# Swaps in a minibinder against a Roseobacteraceae repeat protein

The starting design is a 66-residue, three-helix minibinder set against a tetratricopeptide repeat-containing protein from Roseobacteraceae. The structures here are predictions, and every binding verdict is computed from their interfaces rather than measured.

Target: MIFDAATGKCVAPKDSRLDDDNRYDAVREFAYAGQYGDAIAALDAMSEQDSDRVLTYRGFLARKTGDVDAGMAYYRAALEKNPDNLLVRSYMGQALVEMGNLPAAREQLTEIRMRGGRTSWPEFALRSAIEQGGTFSY

Starting design: SKQTEQYREALEVVKAEKEKAETTGKEPHLTMALLKLMEEFLEKYLRGEVTEADKDSEKIVKRIMQ

This is the structural model for those sequences.
């Protein structure tokens, strides 16, 4: 069920009152609430299925539910659609930190910065993950 | 602490992201609802005012940062 602000009611994900922007908002809100099944249902209901924004969250959800290889494949597919997608570079970099590949994660941080992402949320999130993963007593 | 400094930076970035979305009309990386939730939680945290009622917001903020 997705909240429809226009009516003040929750409706089915494919309800004709919703558009893909409404569904995409719901995907992000469910994902960050930890409601991964609901996020997947919202993604499945979107009319678009091969855009970079859809592929980004398929990668995010695959990774968060334990399939890191599928997550990385989706992230790479999202970057093929839009190499300037800063959010997916950030998520891919964060996954690389979790896998212990700090050099590749730093490459993604550099890419974000070069593509206009300085002071952006994607830059901050990846930089924070790199700092946590590479923390030394010093 | 490291978390406090990280959250202070996060708040500055969240405010900047909100302002960019408002002035450019471009879709933010996060929804405006999530940016507002983050701002409210981070301000409470930095003021030392977080309570048990804020635990769900803290979980959301941590997921957004990962």

Binder helix 1 lies along the target's W121 and F124. The loop after it meets the target helix running from Y24 to Y32, while helices 2 and 3 reach the target's Y32 and W121. Each candidate is made from the current lead and compared with it.

Candidate 1. E27L with L34F is expected to hurt. In the binder's loop, E27 pairs with target R28 and rests on Y24, whereas leucine finds no stable partner. On helix 2, F34 meets the same target residues as L34, E29 and Y32. Either the lost charge pair or the added bulk could be responsible, and both swaps are dropped.

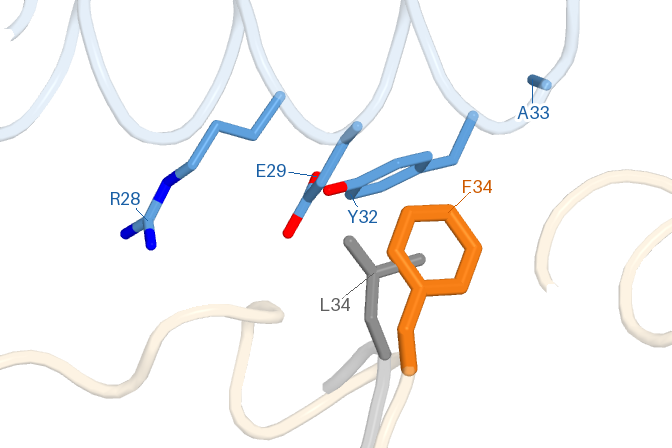
L34F beside target R28, E29, Y32 and A33, with the old side chain gray, the new one orange and target residues blue. Dashes in these pictures mark polar contacts in a single prediction; the description keeps to bonds found in a majority of the models.

Candidate 2. I64M with M65W leaves computed binding about level. Both sit at the end of helix 3. M64 keeps the contacts with target Y32 and W121, and W65 adds target A125 to W121 and F124. This corner seems to accept other hydrophobic shapes without rewarding them, so the lead stands.

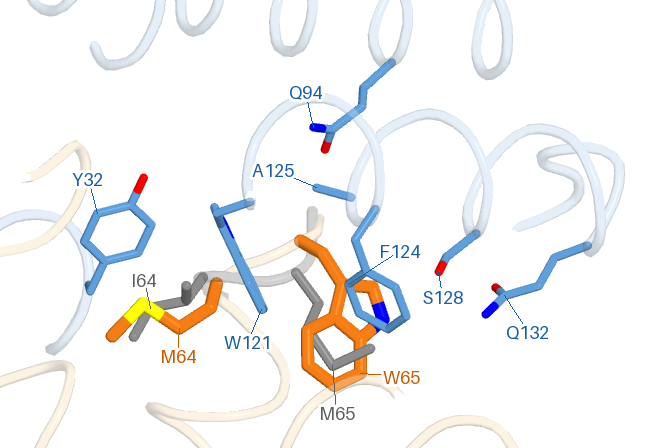
I64M and M65W near target Y32, W121, F124 and A125.

Candidate 3. With M65N, predicted affinity is lower. Methionine lies against target W121 and F124, but asparagine reaches only W121, and binder P28, T31 and L34 also lose contacts. A short polar amide is probably a poor cover for these aromatic rings. M65 stays.

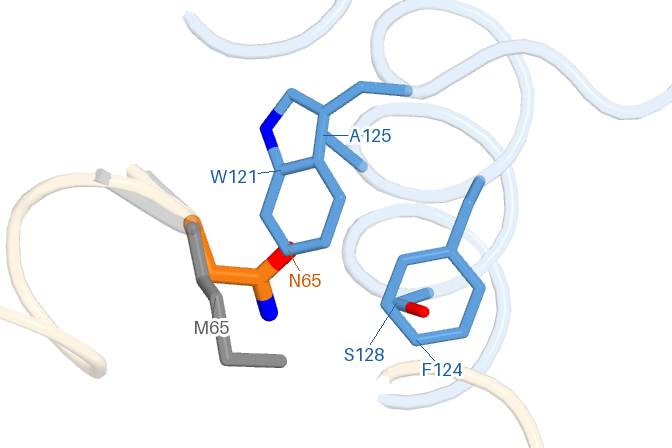
M65N with target W121, F124, A125 and S128.

Candidate 4. M65I makes little difference to the prediction and is not kept. Like asparagine, isoleucine holds target W121 and gives up F124. The contrast suggests that hydrophobic character matters more at binder position 65 than reaching both rings.

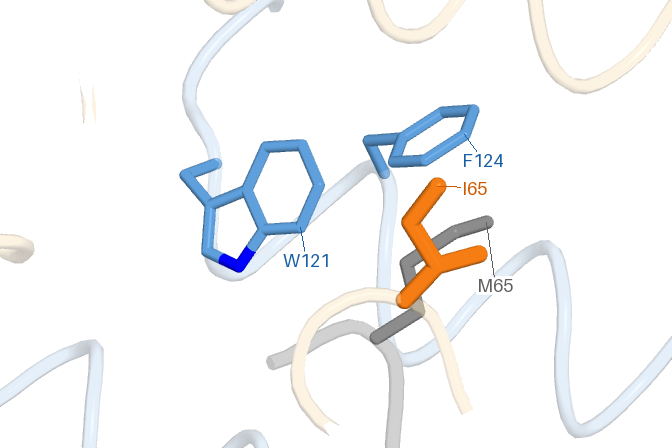
M65I next to target W121 and F124.

Candidate 5. A10L with L30N is inferior by the score. On helix 1, L10 adds target W121 to the F124 contact that alanine makes. In the loop, L30 spans target Y32 and W121, while N30 keeps only W121. Binder E17, E27 and P28 also lose polar bonds. Weaker packing between the rings is a plausible cause, though the swaps are not separated, and neither is retained.

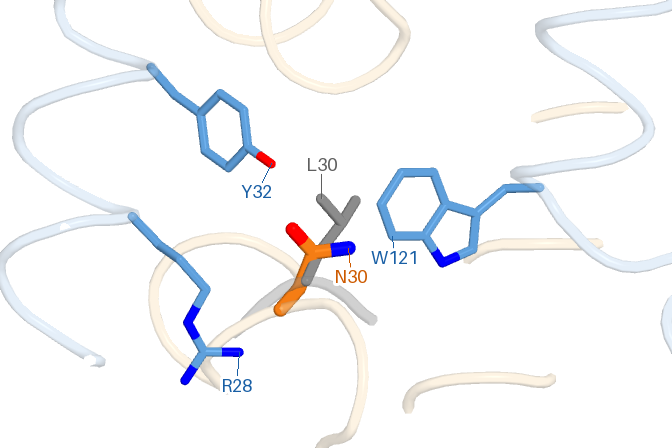
L30N with target R28, Y32 and W121.

Candidate 6. Computed binding goes down with E9Q and R63E, leaving the lead as it is. On helix 1, Q9 trades the salt bridge to target R127 for a hydrogen bond. On helix 3, R63 donates hydrogen bonds to the backbone of target Y32 and A33, which glutamate cannot do. E63 turns to target Y36 and K64 instead, apparently without making up the loss.

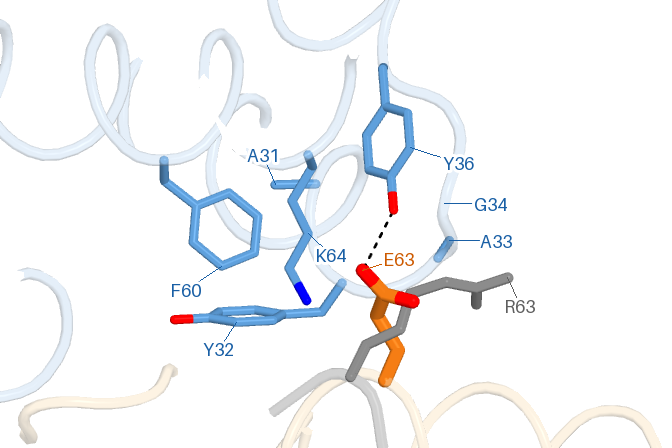
R63E among target Y32, A33, G34, Y36 and K64.

Candidate 7. E27L with L30N gives lower predicted affinity and is set aside. L27 again has no lasting partner, and N30 leaves target Y32 and only grazes R28 and W121. Binder P28 and T31 lose their hold on target R28 too. The loop seems to loosen, but the effect cannot be assigned to either swap.

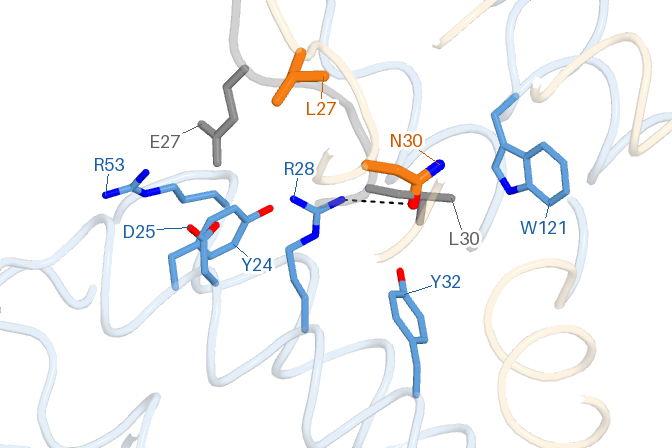
E27L and L30N near target Y24, R28, Y32 and W121.

Candidate 8. R63M alone is expected to hurt. Methionine still lies on target Y32 but loses the packing on A33 and G34 and both backbone hydrogen bonds. Arginine probably suits this spot because its tip can bond to the exposed carbonyls at the end of the target helix. R63 stays.

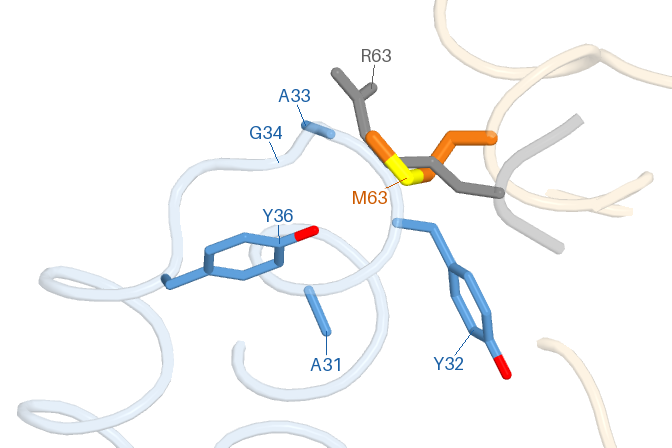
R63M beside target Y32, A33 and G34.

Candidate 9. With Q6R, computed binding goes up. Early in helix 1, glutamine only brushes target F124, S128 and Q132. The longer arginine packs against Q132 and hydrogen-bonds to it, which may secure this edge of the interface. The design with R6 becomes the current lead.

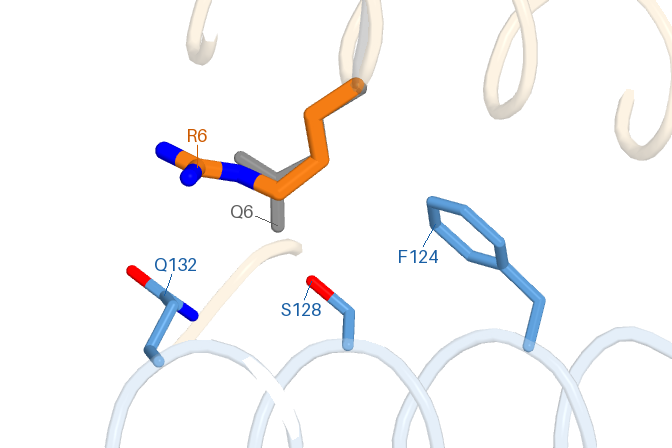
Q6R with target F124, S128 and Q132.

Candidate 10. Q66R is about even by the score. The binder's terminal glutamine skims target K64 and Q94, and arginine only skims Q94. Neither side chain engages firmly, which fits the flat result, and Q66 remains.

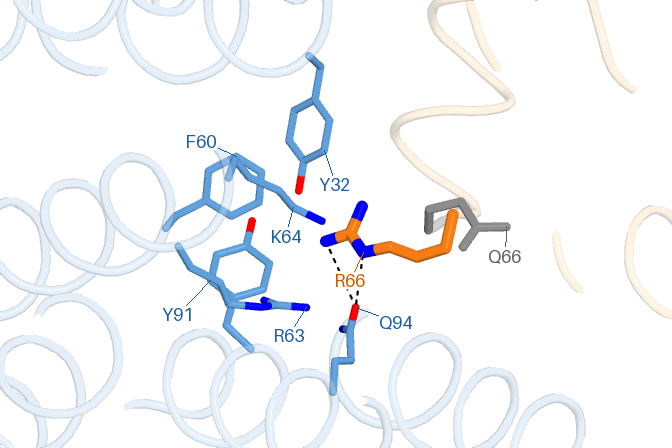
Q66R near target K64 and Q94.

Candidate 11. Predicted affinity is much lower with I60N. Isoleucine on helix 3 packs against target Y32, whereas asparagine makes only glancing contact with Y32 and A33. Binder H29 also loses its backbone bond to target R28. A short polar residue may upset the local packing, including the binder's own, so I60 is kept.

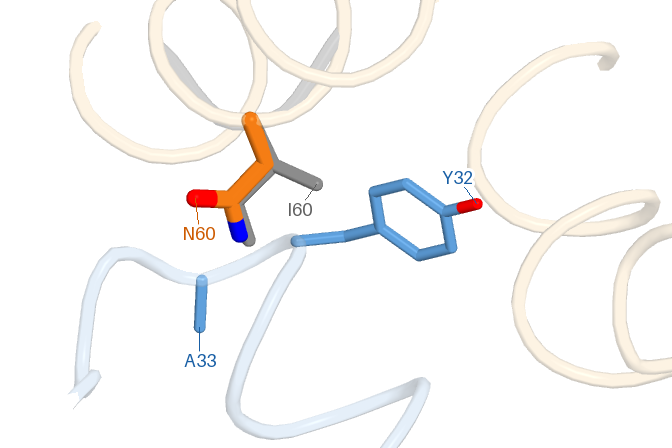
I60N next to target Y32 and A33.

Candidate 12. E9Q, now alone, leaves the prediction essentially unchanged and is not adopted. Glutamine stays on target F124 without the salt bridge to R127. That charge pair therefore looks dispensable, which points to R63E as the likelier problem in candidate 6.

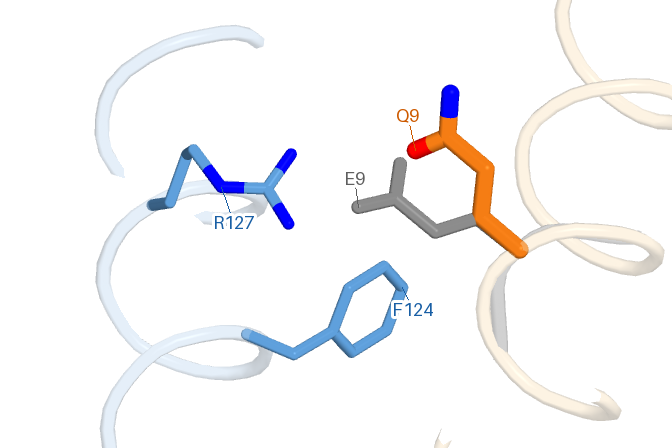
E9Q with target F124 and R127.

Candidate 13. A33G is expected to help. This binder position on helix 2 has only marginal contact with target E29, before and after. The contacts do not explain the gain, though removing a methyl group might let the nearby loop settle differently. G33 is carried into the current lead.

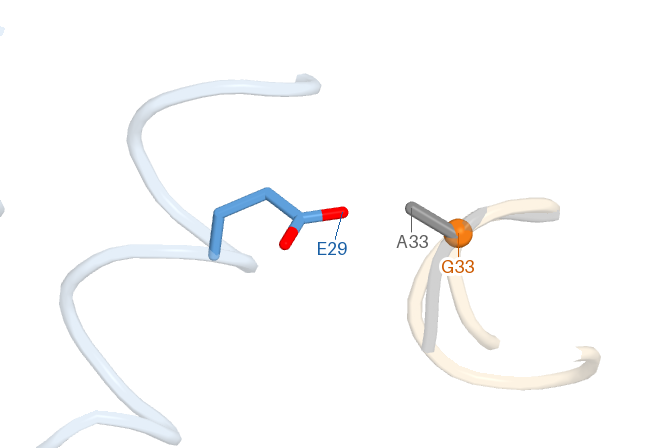
Binder A33G near target E29.

Candidate 14. Computed binding falls with E9V. Valine keeps target F124 and loses the bridge to R127, but so does the tolerated glutamine. The difference may lie in valine's short, branched, nonpolar side chain, which is less suited to an exposed helical position. E9 stays.

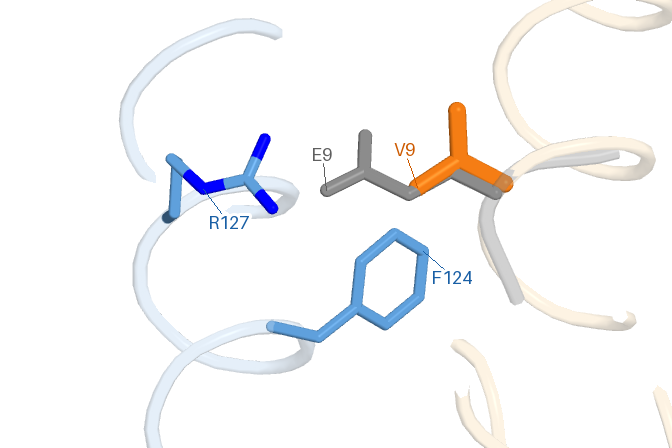
E9V beside target F124 and R127.

Candidate 15. M38Y with I64F is far inferior by the score and is discarded. Y38 on helix 2 still meets target W121, and F64 still meets Y32 and W121, while binder L34 loses target R28. So small a change in contacts does not account for the drop. Rigid rings may crowd the space around W121, although neither swap is isolated here.

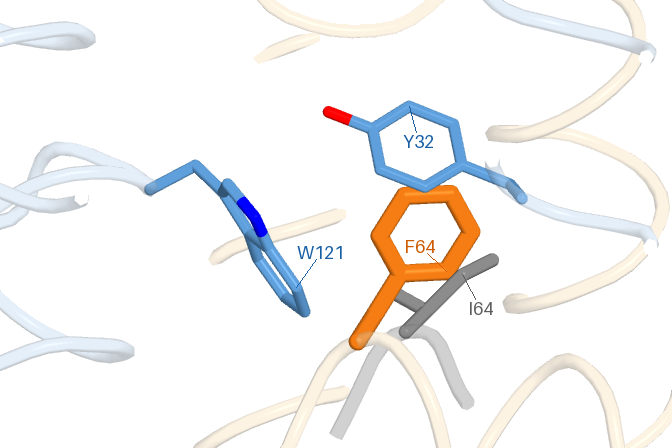
I64F with target Y32 and W121.

Candidate 16. T31S with I60R has no clear effect on computed binding, so the lead holds. In the loop, serine keeps the hydrogen bond to target E29 and packing on D25, but no longer packs on R28 or E29. R60 shifts from target Y32 to A33. Losing Y32 is thus unlikely to be the whole explanation for I60N, and arginine's long stem may supply packing that asparagine cannot.

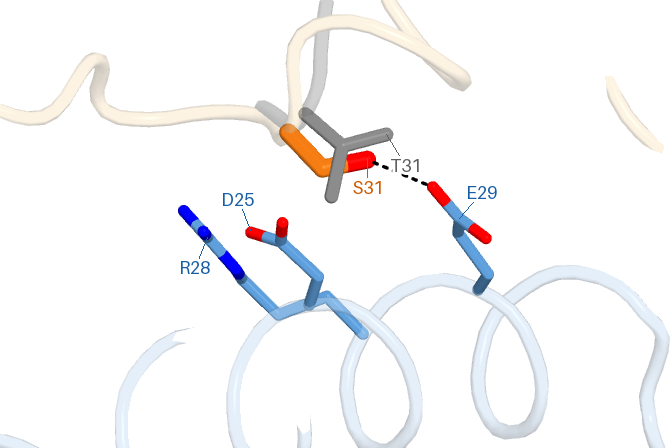
T31S among target D25, R28 and E29.

Candidate 17. Predicted affinity is higher with R6K and L34A. K6 gives up the packing on target Q132, and A34 keeps Y32 while releasing R28 and E29. Binder T31 gains packing and a backbone hydrogen bond with target Y32, and V13 reaches target S120, although E27 and H29 lose their bonds to R28. The smaller residue at 34 may allow a closer fit, but the gain belongs to the pair. Both swaps enter the current lead.

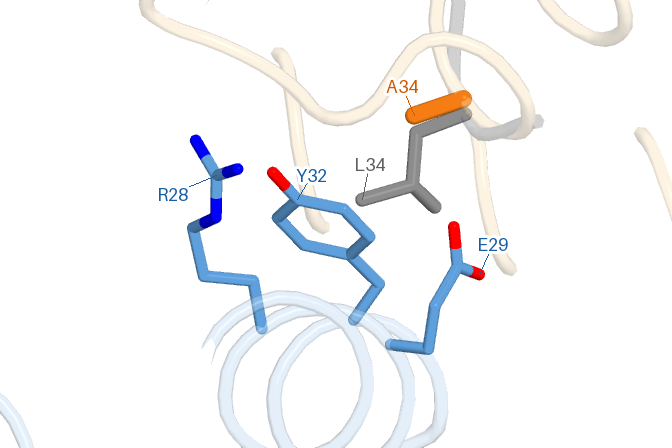
L34A beside target R28, E29 and Y32.

Candidate 18. With M38H, computed binding goes down sharply. Histidine still touches target W121, but binder V13 loses target S120 and E27 loses a salt bridge it now makes to R53. Binder K6 gains target S128 while coming near the like-charged R127. Flexible, nonpolar methionine probably fits against W121 better than a polar ring, consistent with the M38Y pair. M38 stays.

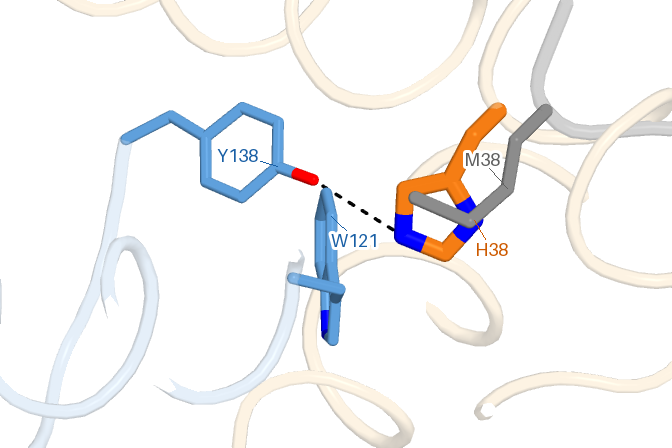
M38H with target W121 and Y138.

The best design overall is candidate 17, which differs from the start by Q6K, A33G and L34A. Its modelled interface is confident, and its predicted binding is far better than the starting design's.

Final design: SKQTEKYREALEVVKAEKEKAETTGKEPHLTMGALKLMEEFLEKYLRGEVTEADKDSEKIVKRIMQ

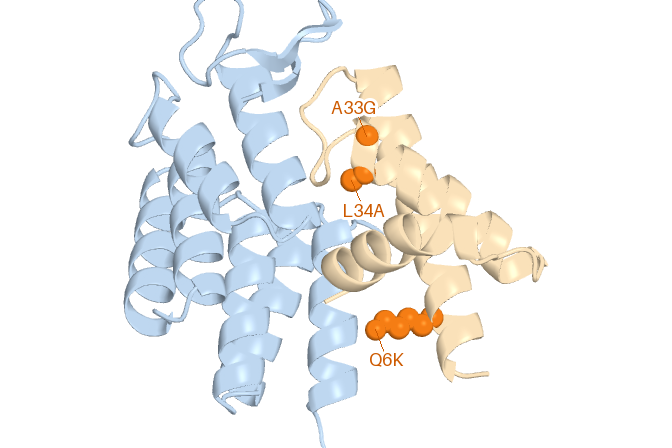
The final complex, with the target pale blue, the binder pale orange and side chains that differ from the start as orange spheres.

The predictions favor hydrophobic cover for the target's Y32, W121 and F124, supplied by binder A10, V13, V14, L30, M38, I64 and M65. Position 38 does best with methionine among the residues tried, while 65 accepts other nonpolar side chains. Around this patch, binder R63 bonds to the backbone of target Y32, E17 to the backbone of W121, and T31 to E29, while E27 pairs with a target arginine. Small residues are favored at binder positions 33 and 34, the latter improving only alongside R6K. Position 9 takes glutamate or glutamine, and a long basic residue is acceptable at 6.

The predictions argue against asparagine at binder positions 60 and 65, histidine at 38, valine at 9 and the loss of R63. L30N, E27L and aromatic rings at 34, 38 or 64 also warrant caution, though these appear only in paired swaps.